The nanobody covers a patch of strand and loop on a Bet v I/Major latex protein domain-containing protein from Cuscuta. This surface includes two adjacent aspartates, a tryptophan, a loop with two consecutive glycines, and a histidine from a nearby helix. All structures and effects described here are computed predictions, plausible but not checked by experiment.

Target sequence: MRSSSPMAAGQEEVPEWIGKATAKLQGPKPHQVWSVLVEDFCNIHRWLPAVDDCWQVAGVKGEVGAVRCVATGGGKKLCNETLISVDHGARCLSYRALENNVGIHRYVSTMKVLPAAEGGGGDDEAPGCRIEWSYEADPLDGMSRERFDGLIRNHLDGMVENLEKTFPLNS

Starting nanobody sequence: QVQLVESGGALVQPGGSLRLSCAASGFTGGIRLMRWYRQAPGKEREWVAGMVVRKNKLSYEDSVKGRFTISRDDARNTVYLQMNSLKPEDTAVYYCNVVKMPQYWGQGTQVTVSS

Predicted complex (target, then binder):
Amino acid sequence: MRSSSPMAAGQEEVPEWIGKATAKLQGPKPHQVWSVLVEDFCNIHRWLPAVDDCWQVAGVKGEVGAVRCVATGGGKKLCNETLISVDHGARCLSYRALENNVGIHRYVSTMKVLPAAEGGGGDDEAPGCRIEWSYEADPLDGMSRERFDGLIRNHLDGMVENLEKTFPLNS
Amino acid sequence: QVQLVESGGALVQPGGSLRLSCAASGFTGGIRLMRWYRQAPGKEREWVAGMVVRKNKLSYEDSVKGRFTISRDDARNTVYLQMNSLKPEDTAVYYCNVVKMPQYWGQGTQVTVSS
């Protein structure tokens, strides 16, 4: 037996899974998308169709320390998540998973709202932007990395669809 | 102040039916989820059925799908679990669970299915 068994606790500080999904939006303006991500952090079910419900559990809306509960799987699966950073200038926020029954041990997610195109002008009043949704995680129980990446993509695609309907290009 | 009281558990033969009730009191709205769980001897408590209140979405664990139905009666502030085609493996204590901000649990009602 290797005496290195305790080394697993001290040598696995780097997350094993790192992933990212990006999507372009035609109609929504950057500030509109950013407002959704921050103001509806605890109401994200309005934007993520695969989320059955989401409600505030603790903290102050839109501020670091806000905690949401996200219900999926018809209400079987619950995950509390806390907002750990909000940078309004960079339009970047991050949140961490807390108590859950979805198999998450360690999970940090970051969402950014970016200009529509590389080198594109920074006119916040013009329609169009990109969302970048990234994560760092330990492997989830009962989940392959590929399947998890697919779930993230599916969530992002659903969000894009709802945002485009709410802020259409020709409005 | 909040109370959940389950009833309707009984001894029944395989293939039989039961309707469990969960009477809820002390709630003033804001309920997000209504759920049924069960716990067989020596096993962990497991989710059986749930209702997402805001969208009236009903969901079931695979082994009970088609046999069990969750429902509610707002006038009586009661949640039901209709259980049909009962099998010995359905033997368990059944618990009502309500999620508002903290979860609330009832005391449980025993269902036994034996030949």
């Amino acid at each position: 037996m290797r005496s290195s068994s305790p080394m697993a606790a001290g040598q696995e500080e780097v997350p094993e899974w790192i992933g990212k999904a990006t999507a372009k939006l035609q109609g929504p303006k950057p500030h509109q998308v950013w407002s959704v991500l921050v103001e509806d952090f605890c109401n994200i079910h309005r934007w993520l169709p695969a989320v059955d419900d989401c409600w505030q559990v603790a903290g102050v809306k839109g501020e670091v320390g806000a905690v949401r509960c996200v219900a999926t799987g018809g209400g079987k699966k619950l995950c509390n998540e806390t907002l750990i950073s909000v940078d309004h200038g960079a339009r970047c926020l991050s949140y961490r998973a807390l108590e859950n029954n979805v198999g998450i041990h360690r999970y940090v997610s970051t969402m950014k709202v970016l200009p529509a195109a590389e080198g594109g002008g920074g006119d916040d009043e013009a329609p169009g932007c990109r969302i970048e949704w990234s994560y760092e995680a330990d492997p989830l129980d009962g989940m392959s990395r590929e399947r998890f990446d697919g779930l993230i993509r599916n969530h992002l695609d659903g969000m894009v669809e709802n945002l485009e309907k709410t802020f259409p290009l020709n409005s | 102040q909040v109370q959940l009281v389950e009833s309707g558990g009984a001894l029944v033969q395989p293939g039989g039916s039961l309707r469990l009730s969960c009477a809820a009191s002390g709630f003033t709205g804001g309920i997000r989820l209504m759920r049924w769980y069960r716990q067989a001897p020596g096993k962990e408590r497991e989710w059986v059925a749930g209702m997402v209140v805001r969208k009236n979405k009903l969901s079931y664990e695979d082994s009970v799908k088609g046999r069990f139905t969750i429902s509610r009666d707002d006038a009586r502030n009661t949640v039901y679990l209709q259980m049909n085609s009962l099998k010995p493996e359905d033997t368990a204590v059944y618990y009502c669970n309500v999620v508002k901000m903290p979860q609330y649990w009832g005391q449980g009602t025993q269902v036994t299915v034996s030949s």

Residues are numbered sequentially along each chain, not by an antibody scheme. At the start, the binder's CDR2 lies against target His45, Asp52, Asp53 and Gly74, its CDR1 against Asp53, Trp55 and Gly75, and its CDR3 against Trp55 and Val57. Each variant is compared with the parent sequence, the best design up to that point.

Isoleucine in place of Met101, in CDR3, is predicted to diminish binding sharply. Both side chains rest against target Val57, and binder Arg54 even gains a hydrogen bond to target His45, so the contacts do not explain the loss. The parent sequence is unchanged.

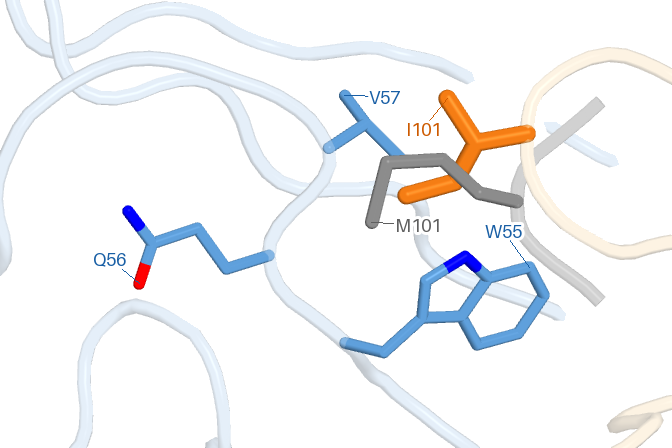
Isoleucine (orange) in place of binder Met101 (gray), with target Trp55, Gln56 and Val57 in blue. Dashes in these pictures mark polar contacts in a single prediction; the description keeps to bonds found in a majority of the models.

Tryptophan in place of Arg32, in CDR1, is expected to hurt badly. The arginine forms a salt bridge with target Asp53 and lies against Trp55, whereas the variant cannot be placed reliably on the target. The bulky indole may not fit here, and arginine stays.

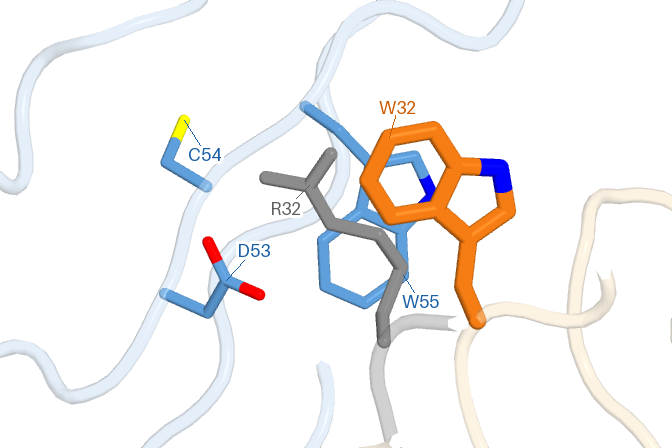
Tryptophan in place of binder Arg32, with target Asp53, Cys54 and Trp55.

Isoleucine in place of Lys55, in CDR2, is predicted to boost binding. The lysine's salt bridge to target Asp52 disappears, and isoleucine only grazes that residue, so the contacts offer no clear reason for the gain. Binder Lys57 also pairs with Asp52, which may make a second lysine redundant. This variant becomes the parent sequence.

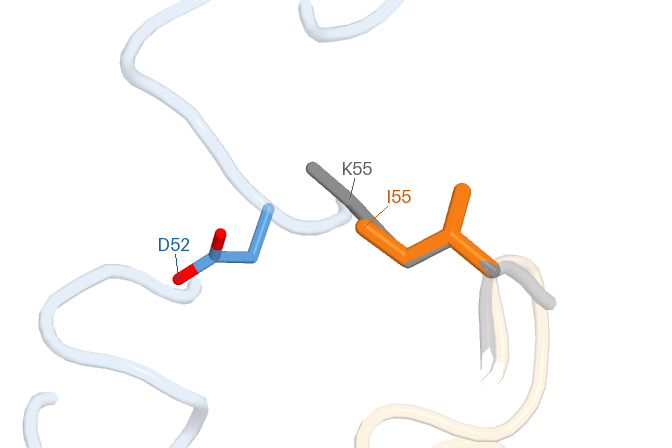
Isoleucine in place of binder Lys55, with target Asp52.

Tyrosine in place of Arg54, also in CDR2, is predicted to be severely damaging. Like arginine, tyrosine sits against target His45 and Asp53 and hydrogen-bonds to the backbone of Asp52. Being neutral, it loses the salt bridge to Asp53, which suggests that positive charge matters here. The mutation is dropped.

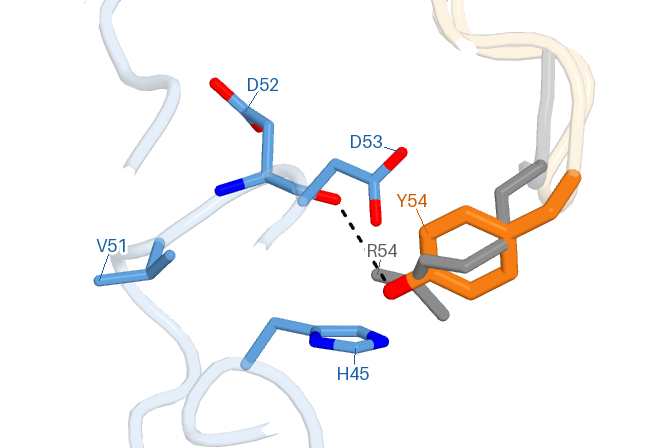
Tyrosine in place of binder Arg54, with target His45, Asp52 and Asp53.

With leucine in place of Gly50, in CDR2, binding is predicted to diminish greatly. Glycine makes only marginal contact with target Gly74, and the variant has no dependable bound arrangement. There may be too little room for a side chain beside this target loop, and glycine is kept.

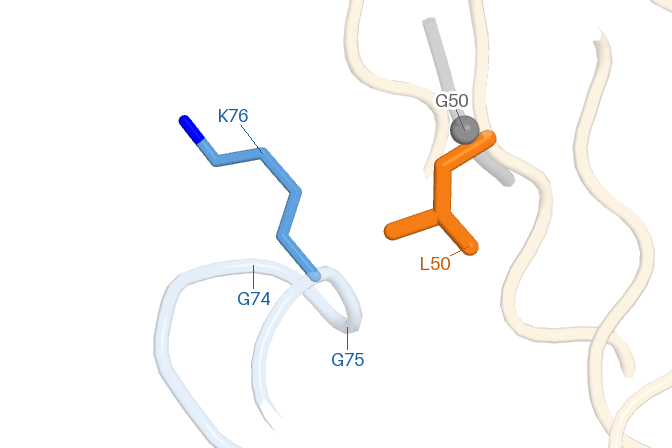
Leucine in place of binder Gly50, with target Gly74, Gly75 and Lys76.

Asparagine in place of Gly50 is expected to hurt severely as well. Its amide hydrogen-bonds to the backbone of target Gly74 and Gly75, and binder Lys57 comes to rest on Gly74. However, binder Arg35 loses its hydrogen bond to Gly75. The new side chain appears to displace a more valuable interaction, and it is not adopted.

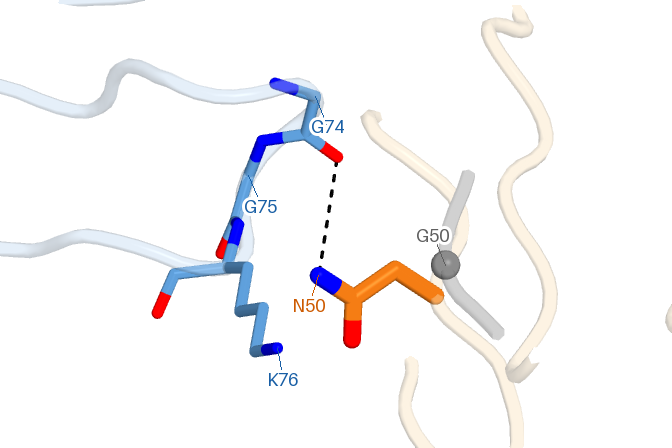
Asparagine in place of binder Gly50, with target Gly74, Gly75 and Lys76.

Proline in place of Arg32 is predicted to be highly damaging. Where arginine engages target Asp53 and Trp55, no contacts can be assigned to proline with confidence. Proline restricts the backbone and lacks an amide hydrogen, so it may distort CDR1. The parent sequence stands.

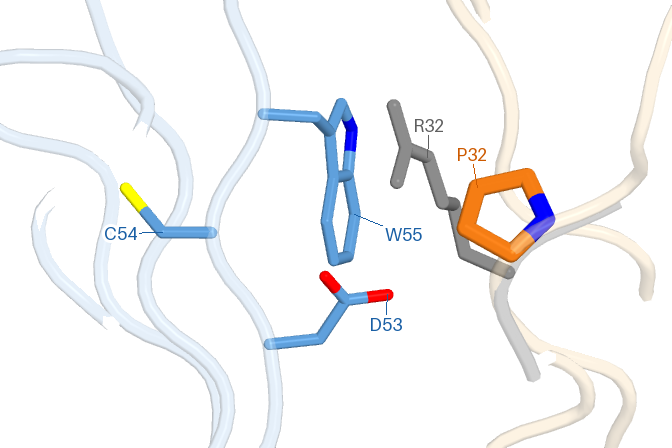
Proline in place of binder Arg32, with target Asp53, Cys54 and Trp55.

Lysine in place of Arg35, in CDR1, is predicted to diminish binding. It keeps both the positive charge and the hydrogen bond to the backbone of target Gly75, while binder Lys57 adds a contact with Gly74. Arginine's flat guanidinium group, with several donors, may suit the loop better than a single amine, although the contacts do not show this. Arginine is retained.

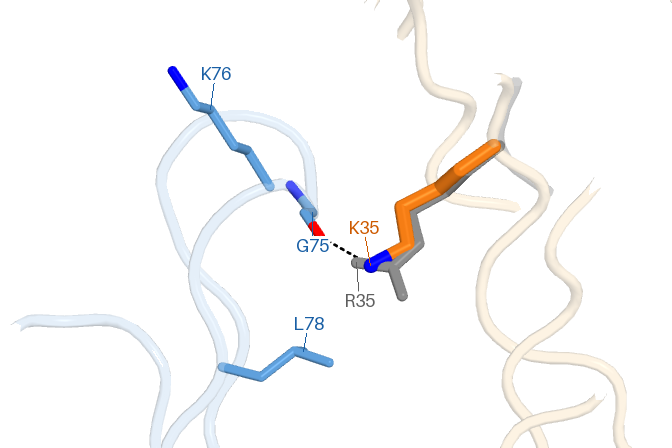
Lysine in place of binder Arg35, with target Gly75, Lys76 and Leu78.

Alanine in place of Lys100, in CDR3, is expected to help. The lysine residue makes a backbone hydrogen bond to target Trp55, while alanine has no persistent target contact, leaving the gain unexplained. One possibility is that a long, charged side chain with no partner is a burden here. Ala100 joins Ile55 in the parent sequence.

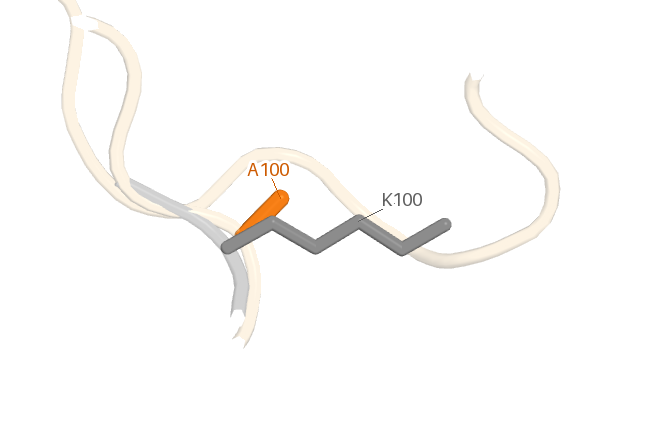
Alanine in place of binder Lys100, with no target residue near enough to be drawn.

Leucine in place of Arg35 is predicted to be very damaging. It touches target Gly75, but its hydrocarbon side chain cannot supply arginine's hydrogen bond to that backbone. Binder Leu33 also loses contact with target Trp55. Both losses probably contribute, and the variant is set aside.

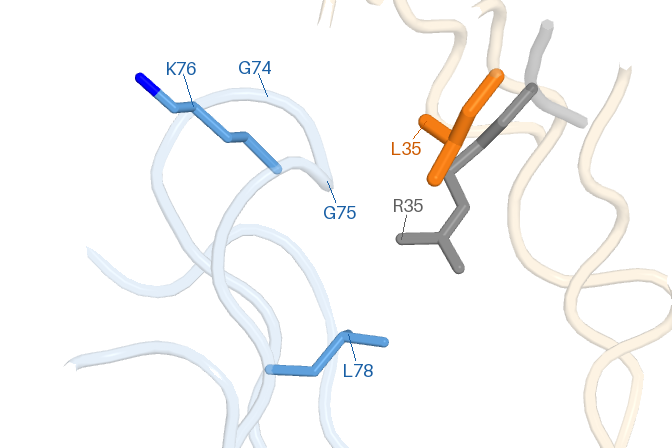
Leucine in place of binder Arg35, with target Gly74, Gly75, Lys76 and Leu78.

Putting tryptophan in place of Arg35 is likewise expected to hurt greatly. It preserves the hydrogen bond to target Gly75 and spreads over Gly75, Lys76 and Leu78, but binder Val99 loses contact with target Trp55. The large ring may win its contacts at the expense of neighbouring packing. Arginine again stays.

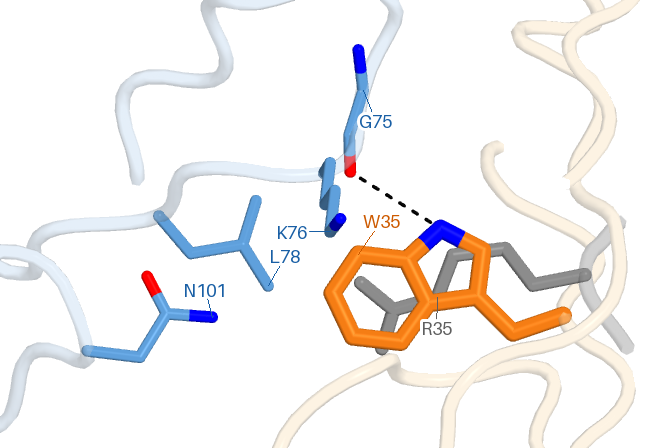
Tryptophan in place of binder Arg35, with target Gly75, Lys76, Leu78 and Asn101.

A CDR2 variant with glutamine in place of Arg54, arginine in place of Lys57 and glycine in place of Ser59 is predicted to diminish binding. Glutamine merely brushes target His45 and Asp53, giving up the Asp53 salt bridge and the hydrogen bond to the Asp52 backbone. Binder position 57 still pairs with Asp52, and position 59 still skims target Gly74. Losing Arg54 is the likeliest cause, though this variant does not isolate it. None of the mutations is kept.

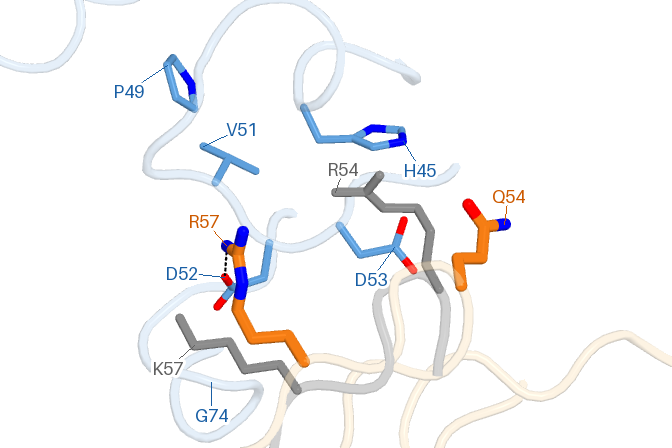
Glutamine in place of binder Arg54 and arginine in place of Lys57, with target His45, Asp52, Asp53 and Gly74.

Together, lysine in place of Ile55, threonine in place of Ala100 and glutamate in place of Gln103 are expected to hurt. In CDR2, lysine recovers its salt bridge to target Asp52. In CDR3, threonine restores the backbone hydrogen bond to target Trp55, and glutamate loses a faint contact with Leu78. The result agrees with the earlier preference for Ile55, but the other mutations may contribute. The parent sequence does not change.

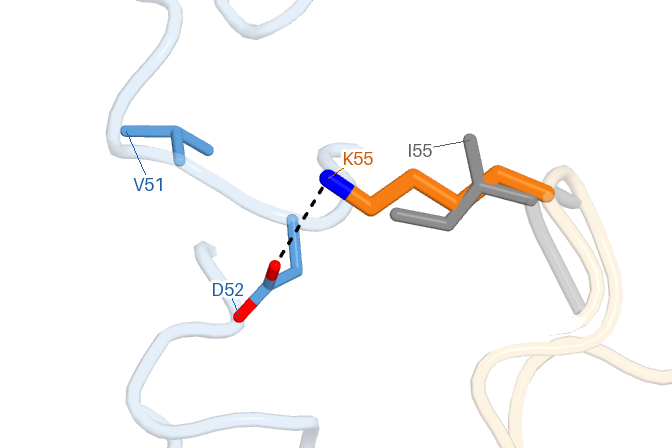
Lysine in place of binder Ile55, with target Val51 and Asp52.

Asparagine in place of Arg32 is predicted to be tolerated, leaving binding about the same. It stays against target Trp55 but forms no salt bridge with Asp53. That bridge therefore seems dispensable, and the trouble with tryptophan and proline more likely lies in their shapes. With no gain, the parent sequence keeps arginine.

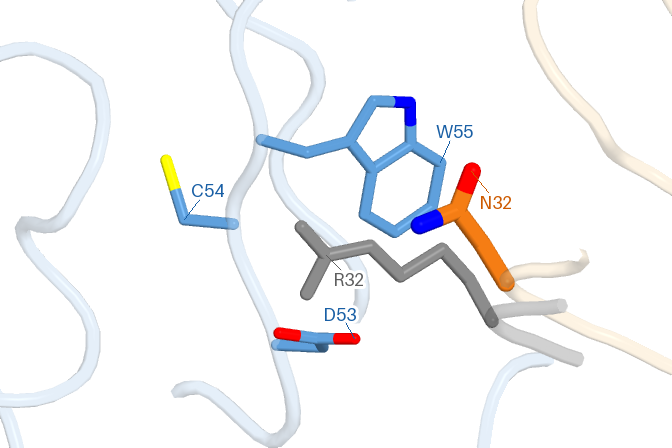
Asparagine in place of binder Arg32, with target Asp53, Cys54 and Trp55.

Leucine in place of Gly50, now in a parent sequence carrying Ala100, is again predicted to diminish binding sharply. This time leucine settles against target Gly75 and Lys76, and binder Ile55 against Asp52. Meanwhile binder Arg35 loses its hydrogen bond to target Gly75, and binder Val52 parts from Gly74. As with asparagine, a side chain here seems to crowd out its neighbours, and glycine remains.

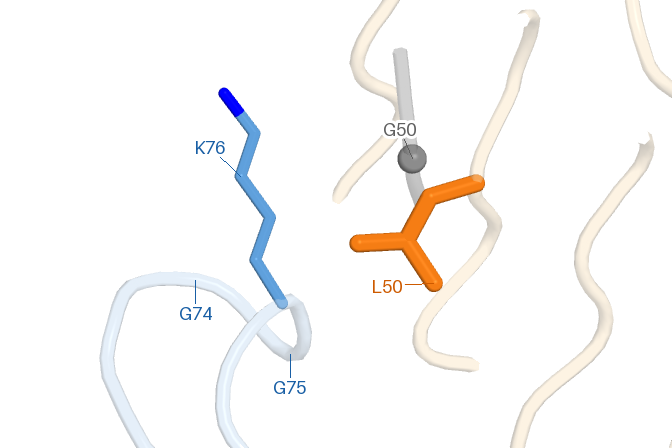
Leucine in place of binder Gly50, with target Gly74, Gly75 and Lys76.

Combining aspartate in place of Gly29, isoleucine in place of Met101 and glutamate in place of Pro102 is predicted to be advantageous. Position 29 in CDR1 and position 102 in CDR3 have no lasting target contact before or after. Methionine in this parent sequence touches target Trp55 and Val57, while isoleucine touches only Val57, and binder Ala100 gains a backbone hydrogen bond to Trp55. CDR3 may thus sit better along the target strand. No single mutation can be credited, especially since Ile101 alone is strongly disfavoured in the starting sequence. All three are carried forward.

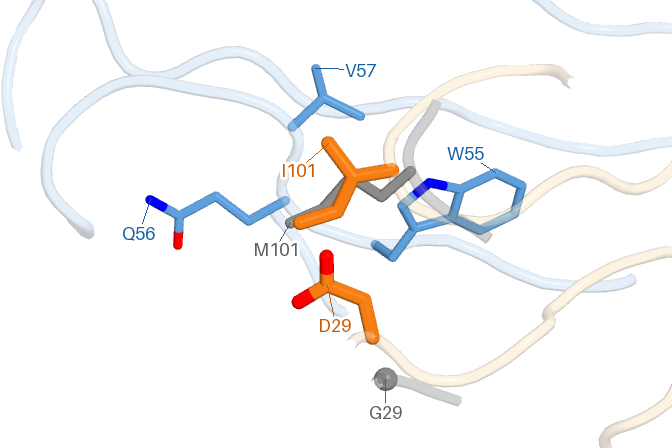
Isoleucine in place of binder Met101 and aspartate in place of Gly29, with target Trp55, Gln56 and Val57.

Methionine in place of Leu33, glutamate in place of Lys57 and leucine in place of Gln103, one in each CDR, are expected to hurt badly. Methionine keeps contact with target Trp55 and Gly75 but trades Leu78 for Ala71. The new leucine leans on target Leu78, and binder Ser59 gains a hydrogen bond to the Gly74 backbone. Glutamate, however, replaces a salt bridge with a negative charge beside target Asp52. That repulsion is a plausible, though not isolated, cause. The variant is discarded.

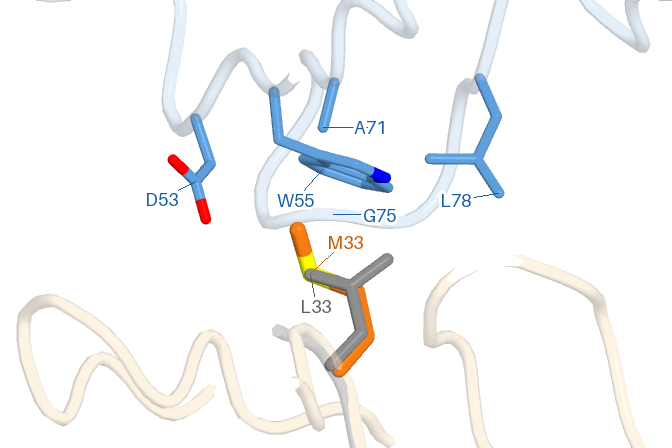
Methionine in place of binder Leu33, with target Trp55, Ala71, Gly75 and Leu78.

With lysine in place of Arg35, tyrosine in place of Arg54 and isoleucine in place of Val99, binding is predicted to diminish greatly. Lysine keeps the hydrogen bond to target Gly75, but tyrosine again lacks the Asp53 salt bridge. Target Leu78 loses contact with both binder Leu33 and position 99 in CDR3. The first two mutations are each unfavourable alone, so the effect of Ile99 is unknown. None is adopted.

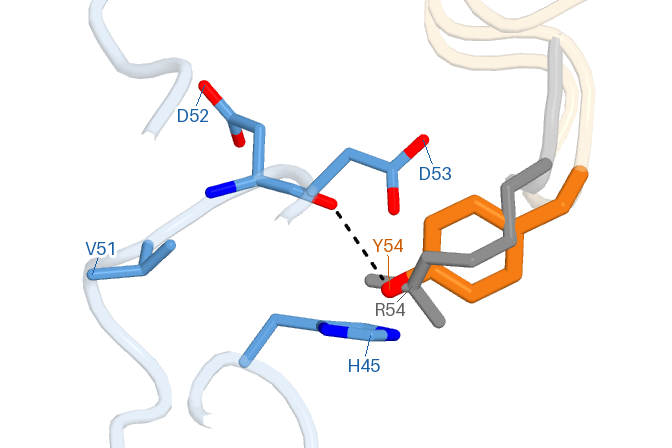
Tyrosine in place of binder Arg54, with target His45, Asp52 and Asp53.

The best design overall carries Asp29, Ile55, Ala100, Ile101 and Glu102. Together these mutations are predicted to boost binding greatly over the starting nanobody, and the interface is modelled with confidence.

Final nanobody sequence: QVQLVESGGALVQPGGSLRLSCAASGFTDGIRLMRWYRQAPGKEREWVAGMVVRINKLSYEDSVKGRFTISRDDARNTVYLQMNSLKPEDTAVYYCNVVAIEQYWGQGTQVTVSS

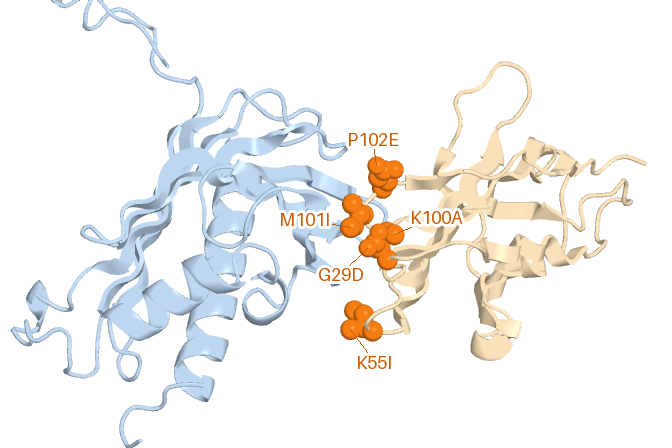
The final complex, with the target in pale blue, the binder in pale orange and the side chains that differ from the start as orange spheres.

The predictions favour a binder that meets the target's two aspartates with well-placed positive charges: Arg54 against target Asp53 and His45, and probably a basic residue at position 57 against Asp52. Further salt bridges need not help, since isoleucine is preferred to lysine at binder position 55 and asparagine serves about as well as arginine at 32. At the target's glycine loop, they favour binder Arg35 hydrogen-bonded to the Gly75 backbone, with Gly50 apparently leaving it room. Aliphatic side chains cover the nonpolar part of the site, with binder Leu33 and Val99 on target Trp55 and Leu78. Alanine is preferred to lysine at binder position 100, while Ile101, on target Val57, is supported only alongside the other final mutations.

The changes predicted to be worth avoiding in the binder are a larger residue at 50, a replacement for Arg35, a neutral residue at 54, tryptophan or proline at 32, and probably an acidic residue at 57. Added contacts are not favoured when they cost the Gly75 hydrogen bond or packing around the target's Trp55 in exchange for a bulkier residue beside the glycine loop.